Designing a minibinder against dual specificity protein phosphatase 15

The starting design is a helical minibinder of 75 residues, and its target is dual specificity protein phosphatase 15.

Target sequence: MGNGMTKVLPGLYLGNFIDAKDTDQLGRNKITHIISIHESPQPLLQDITYLRISVADAPEVPIKKHFKECINFIHCCRLNGGNCLVHCFAGISRSTTIVTAYVMTVTGLSWRDVLEAIKATRPIANPNPGFRQQLEEFGWGSSRKLRRQPEGRFGRSPLPAAGAARALL

Starting design: MKINEKILERAKKAAKSGEPAIVYLIMLLILQRAGVISEDEIDEEDLERLKEKAKEPEGRELIQEVIEAYRKERQ

Predicted starting complex, target first:
């Protein structure tokens, strides 16, 4: 499990930039959606739905501004039977932060518990300290609001950003 | 069939040791109870690998019980 992308939960994978270009892994894991977190453009593969986020791995960067958009993308993908890879360059800080925010939203667990769980399958997962603070703040309010929304209730209902989700359906 | 509350409560008690494998198990159980994942999406091989990572005998026993519960559900 040290090489390649990590299955965090059914339908959700975490990885680095090599994983995002590895067509054998993408095919084997039936990846249909990719969140690509990068500072520079990456080539787009055919038949993959992308969400591209320009975020540097620095503590002061407000990655939290992307949480809702990314969470809706992941959840919509999974509700439609797809498989989502969330990656950044190294698959350590930025992508882990996004996946942690998603899992916090769907479980109600703290970021510390979610990160500890992710480390069971991806030991290198390690959001930078600023991103950890942003996850802490997210857990106080915004994650609960997303979880409670009727259209975006996690489970069998689409998220509130469902305009995009309904377009996919 | 969803995993019952007894197993979840045992997992929470076992998680006090801070063992990552048990925290991961709790995450999966919460996700299944909430309907975010279905029980047939939980791969027995993944649970076996999780059990191998568990350091405490109580944690390993609990993961084995979960494996057996899913195995029974799938028969």

All structures and binding changes described here are computed predictions, and none has been checked by measurement.

The binder sits mainly on its second helix. Its Pro20 and Val23 lie against the target helix bearing Asp113, Glu116, Ala117 and Ala120, while its Tyr24 hydrogen-bonds to the backbone of target Val8. Binder Met27, Ile30 and Leu31 cover a largely nonpolar patch formed by target Leu9, Val103, Val106, Thr107 and Leu109.

In the loop that follows, the backbone of binder Val36 hydrogen-bonds to target Arg78, and binder Ile37 and Glu41 rest on target Pro10. From the third helix, Asp46 forms a salt bridge with target Lys7, and Lys53 hydrogen-bonds to the backbone of target Ala120. Each mutant is made from the running best and compared with it, beginning with this design.

1. Serine in place of binder Glu41 is likely a large setback. The glutamate lies against target Pro10, whereas the mutant cannot be placed reliably on the target. Serine may be too short to preserve that contact, though there is no dependable structure to show it. The starting design remains the running best.

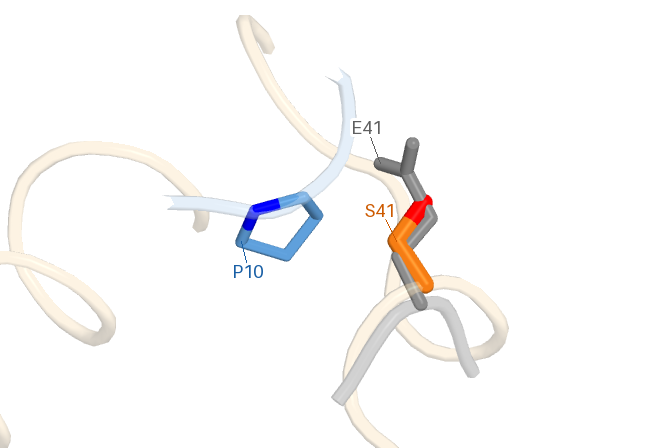
Serine in place of binder Glu41 beside target Pro10, with the old side chain gray, the new one orange and target residues blue. In every panel, a dashed line is a polar contact in that particular model; the description keeps to bonds found in a majority of the models.

2. With lysine in place of binder Tyr24 and phenylalanine in place of Leu50, predicted binding is far weaker than for the running best. Tyr24 bonds to the backbone of target Val8 and lies against target Ala117 and Thr121, while Leu50 only grazes target Ala120. No trustworthy arrangement emerges for the mutant. Losing the tyrosine's ring and hydroxyl is a plausible cause, but the mutations are not tested separately. Both are dropped.

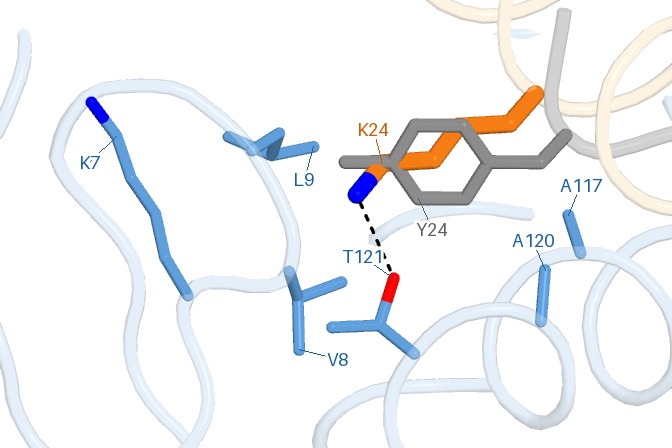
Lysine in place of binder Tyr24, with target Lys7, Val8, Leu9, Ala117, Ala120 and Thr121.

3. Phenylalanine in place of binder Leu8, with arginine in place of Pro20, has a strongly favorable predicted effect on binding. Leu8 has no lasting contact, but the larger phenylalanine reaches target Leu168. Arg20 retains the proline's contacts with target Glu116 and Ala120 and adds a salt bridge to that glutamate, although it also lies against the like-charged target Lys119. Elsewhere, binder Met27 gains contact with target Leu109, binder Ala34 meets target Pro160, and binder Glu41 pairs with target Arg156. Added nonpolar contact and charge pairing may both contribute, so neither mutation takes sole credit. This mutant becomes the running best.

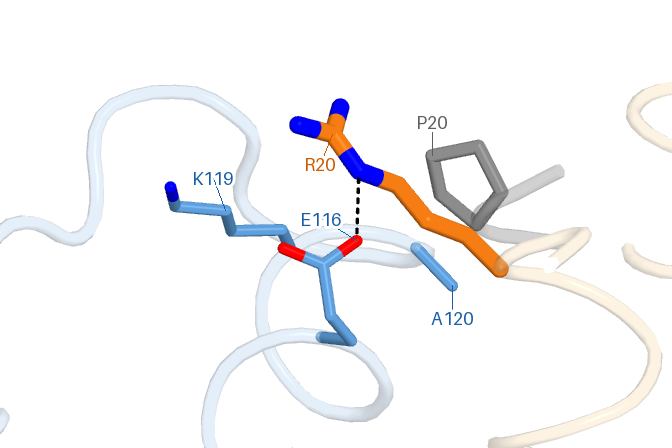
Arginine in place of binder Pro20, with target Glu116, Lys119 and Ala120.

4. With phenylalanine in place of its Leu28, the binder likely binds much more loosely. The leucine only brushes target Pro10, and the mutant has no reliable position on the target. Perhaps the rigid ring crowds the interface or disturbs the binder's own packing. Leucine stays.

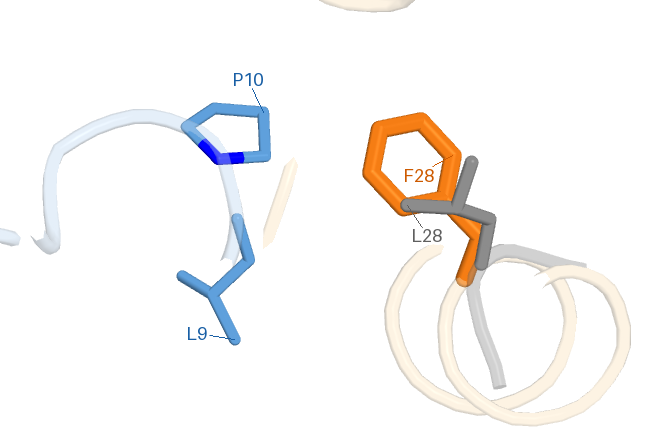
Phenylalanine in place of binder Leu28, with target Leu9 and Pro10.

5. Alanine in place of binder Ile26, with asparagine in place of Glu41, is likely a setback. Alanine gives up the isoleucine's faint contact with target Leu168 and Leu169. Asparagine still rests on target Pro10 but, being neutral, forms no salt bridge with target Arg156. Either loss could matter, and a regained hydrogen bond from binder Lys53 to target Ala120 apparently does not compensate. Neither mutation is kept.

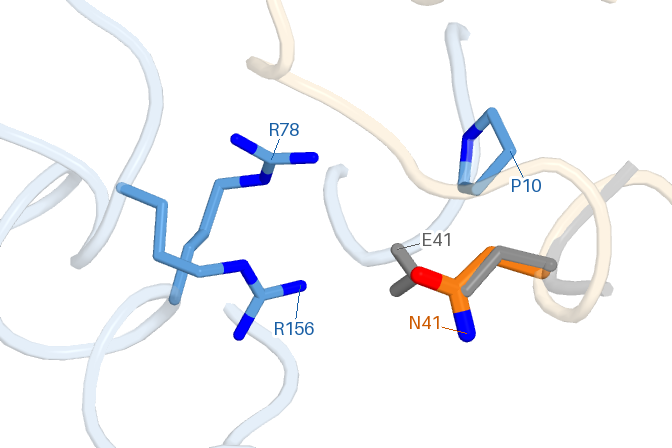
Asparagine in place of binder Glu41, with target Pro10, Arg78 and Arg156.

6. Histidine in place of binder Ala15 is predicted to be about equivalent to the running best. A glancing contact with target Leu169 gives way to a hydrogen bond with target Asp113, and binder Lys53 again bonds to target Ala120. New hydrogen bonds may only repay the cost of taking polar groups out of water. The running best is unchanged.

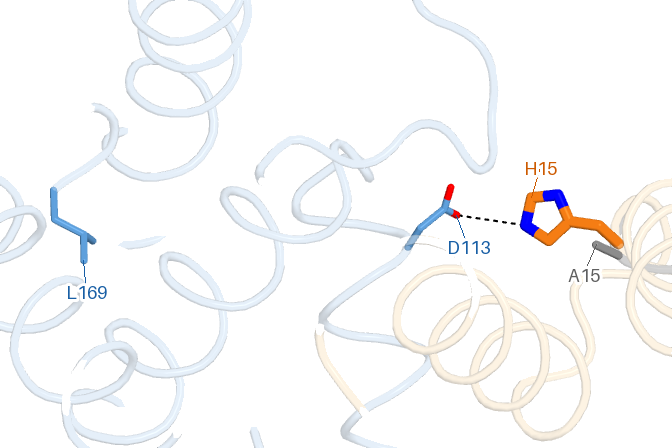
Histidine in place of binder Ala15, with target Asp113 and Leu169.

7. Histidine in place of binder Phe8, with lysine in place of Glu41, has a strongly unfavorable computed effect. His8 loses the contact with target Leu168. Lys41 scarcely reaches target Pro10 and puts a positive charge where glutamate had paired with target Arg156. Either change could outweigh the contacts gained by binder Met27 with target Leu9 and by binder Lys53 with target Ala120. Both mutations are discarded.

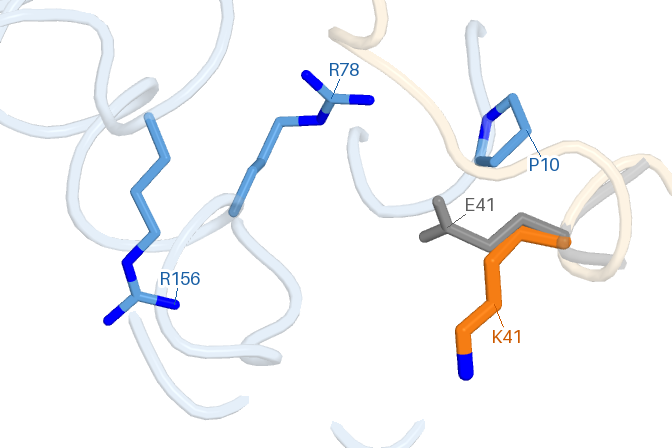
Lysine in place of binder Glu41, with target Pro10, Arg78 and Arg156.

8. With serine in place of its Ile26, asparagine in place of Ser38 and tyrosine in place of Lys53, the binder likely binds far more loosely. The old residues make only marginal contact, respectively with target Leu168 and Leu169, Arg156, and Ala120. The mutant yields no dependable complex, so the contacts cannot explain the size of the loss. None of the three is kept.

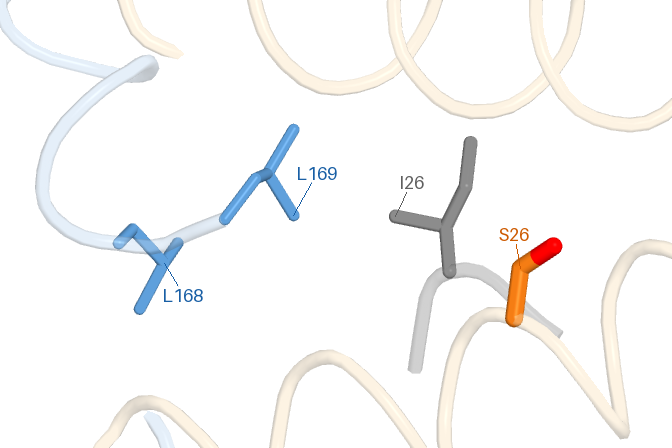
Serine in place of binder Ile26, with target Leu168 and Leu169.

9. Glutamine in place of binder Ser38 is likely a wash. Serine just reaches target Arg156, and glutamine has no persistent partner. Binder Lys12 also leaves target Leu168, and binder Glu41 loses its salt bridge to target Arg156, which suggests that neither interaction is essential. Serine stays.

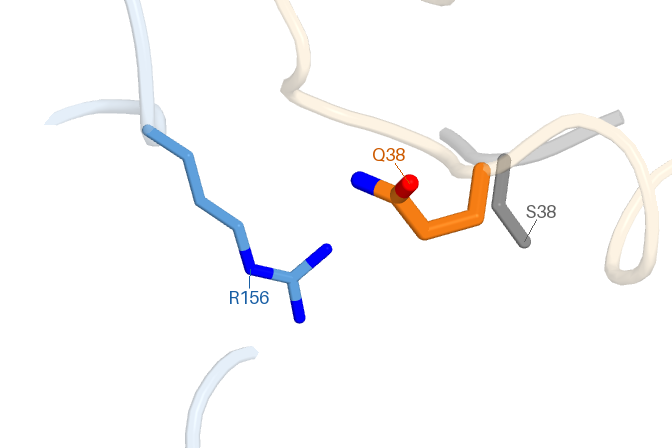
Glutamine in place of binder Ser38, with target Arg156.

10. Tyrosine in place of binder Lys12 is modelled as roughly equivalent to the running best. Both side chains lie against target Leu168, so the ring may simply do the job of lysine's hydrocarbon stem. Binder Ala34 trades target Pro160 for Pro158, binder Val23 leaves target Asp113, and the bridge from binder Glu41 to target Arg156 again disappears. The mutation is not carried forward.

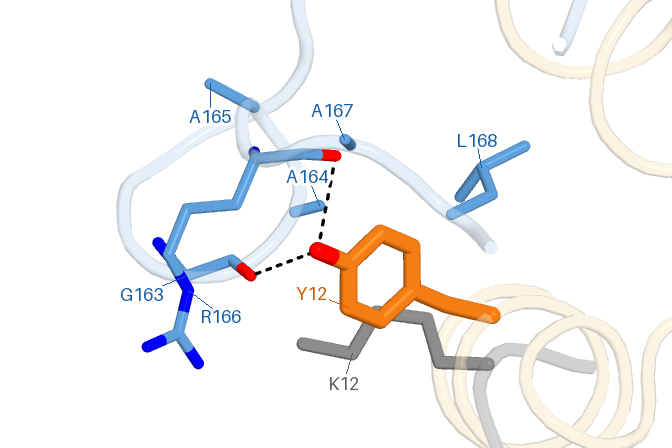
Tyrosine in place of binder Lys12, with the target stretch from Gly163 to Leu168.

11. Valine in place of binder Ile37 has a favorable predicted effect on binding. Both residues sit against target Pro10, and the gain comes despite loss of the salt bridge between binder Glu41 and target Arg156. Valine is similarly branched but one carbon smaller and may fit this loop better, though the contacts do not establish why. This mutant becomes the running best.

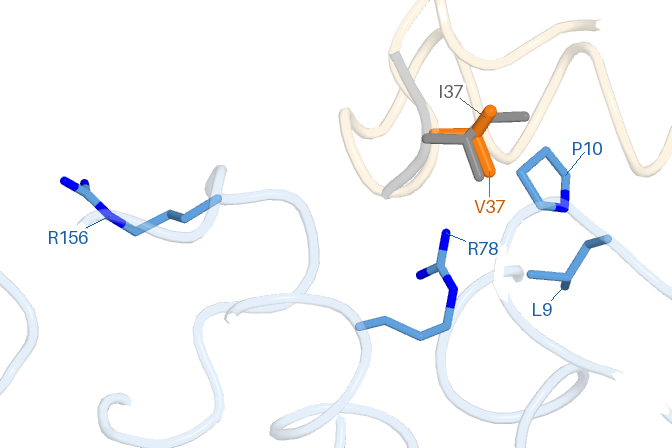
Valine in place of binder Ile37, with target Leu9, Pro10, Arg78 and Arg156.

12. With aspartate in place of its Ala34, the binder is predicted to bind tighter. In the running best the alanine has no stable contact, and aspartate only skims target Gly155. The binder shifts on the target, and its Leu31 loses contact with target Val106. The benefit may come from that repositioning, since no clear new interaction accounts for it. Asp34 joins the running best.

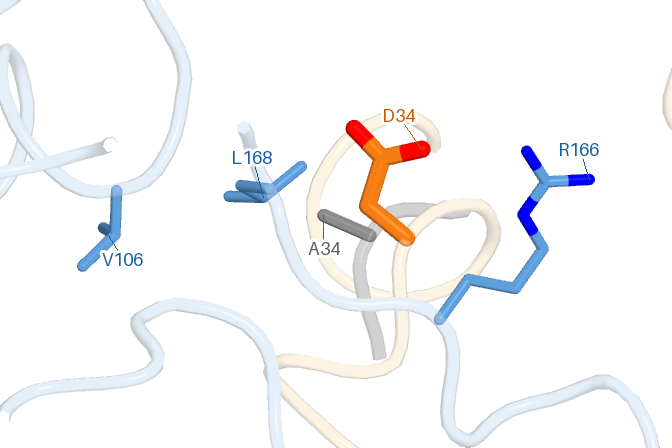
Aspartate in place of binder Ala34, with target Val106, Arg166 and Leu168.

13. Arginine in place of binder Lys72 is likely a wash. Although the binder shifts again, neither side chain engages the target from this site on the fourth helix. A distant swap that preserves charge would be expected to matter little. Lysine stays.

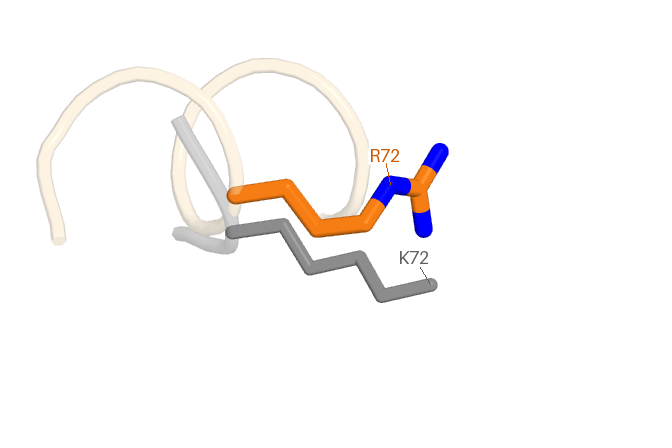
Arginine in place of binder Lys72, with no target residue near enough to draw.

14. With aspartate in place of binder Glu19, lysine in place of Val23 and arginine in place of Glu48, computed binding is stronger than for the running best. Positions 19 and 48 have no lasting target contact before or after. Where valine merely rests on target Asp113 and Ala117, lysine forms a salt bridge with Asp113 and lies along target Glu116 and Ala117. Binder Tyr24 meanwhile loses a contact with target Ala120. Matching this acidic patch is the most visible explanation, but Lys23 is not tested alone. All three mutations enter the running best.

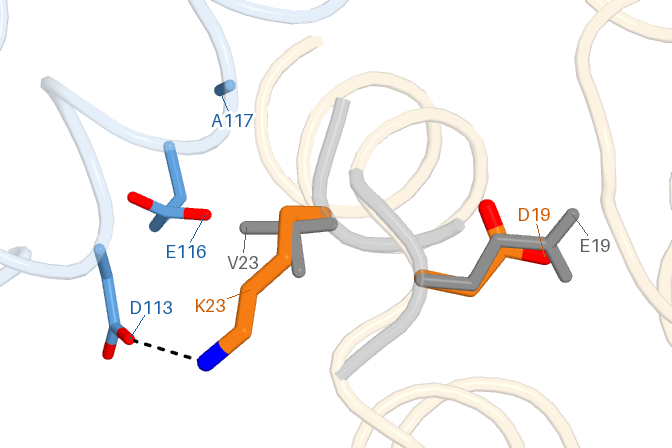
Lysine in place of binder Val23 and aspartate in place of binder Glu19, with target Asp113, Glu116 and Ala117.

15. Threonine in place of binder Ser17 is predicted to be neutral for binding. Neither small hydroxyl side chain holds a contact with the target, so the extra methyl group presumably has little to act on. Serine is retained.

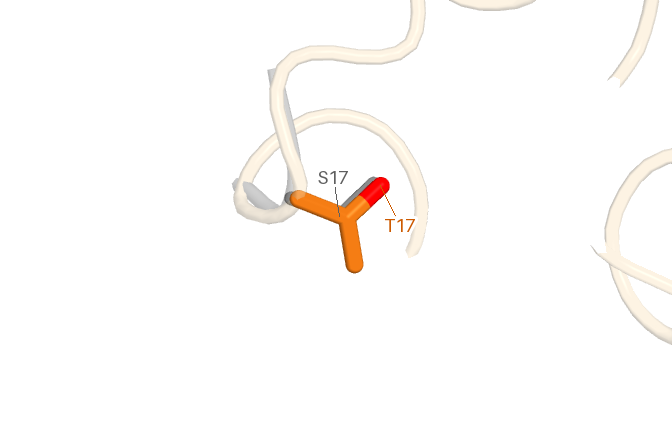
Threonine in place of binder Ser17, with no target residue close enough to show.

16. With isoleucine in place of its Lys12, the binder likely binds as before. The lysine by now has no steady partner, whereas isoleucine meets target Leu168, and binder Ile26 gains contact with target Leu169. As with tyrosine here, touching the end of the target chain brings no clear benefit, perhaps because that end is mobile. The mutation is left out.

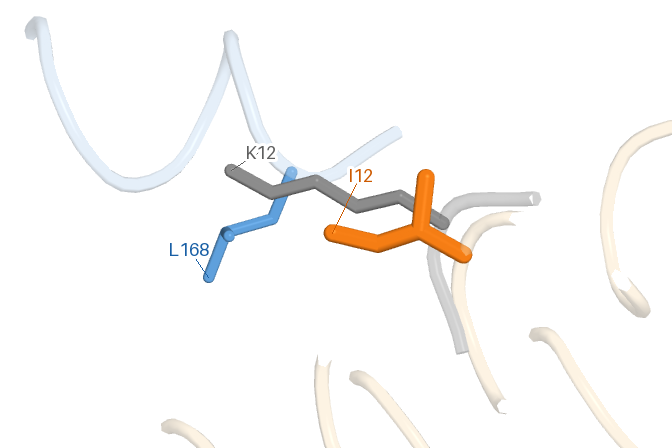
Isoleucine in place of binder Lys12, with target Leu168.

The best design overall is mutant 14, which differs from the start by Phe8, Asp19, Arg20, Lys23, Asp34, Val37 and Arg48. It is predicted to bind far better than the starting design, and its interface is modelled with confidence.

Final design: MKINEKIFERAKKAAKSGDRAIKYLIMLLILQRDGVVSEDEIDEEDLRRLKEKAKEPEGRELIQEVIEAYRKERQ

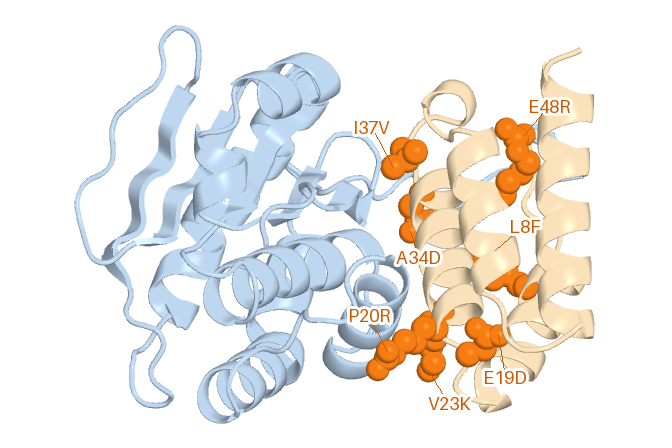
The whole final complex, with the target pale blue, the binder pale orange and side chains that differ from the start as orange spheres.

For this target, the predictions favor a helix with a nonpolar middle and a positively charged beginning. Binder Met27, Ile30 and Leu31 cover the patch around target Val103, Val106 and Leu109, and binder Tyr24 supplies both a ring for packing and a hydrogen bond to the backbone of target Val8. Long basic side chains at binder positions 20 and 23 pair with target Glu116 and Asp113, although each, like binder Phe8, arrives alongside other mutations.

Beside target Pro10, the predictions favor a compact valine at binder position 37 and glutamate at 41, whose salt bridge to target Arg156 appears dispensable. Aspartate is preferred to alanine at binder position 34, for unclear reasons. Polar links complete the interface, from the backbone of binder Val36 to target Arg78, from binder Asp46 to target Lys7, and from binder Lys53 to the backbone of target Ala120.

In the binder, the predictions argue against serine at 41 and phenylalanine at 28. Less certainly, because the mutations come in groups, they also argue against asparagine or lysine at 41, replacing Tyr24 or Phe8, and shrinking Ile26. New contacts from binder positions 12 and 15 bring no predicted gain.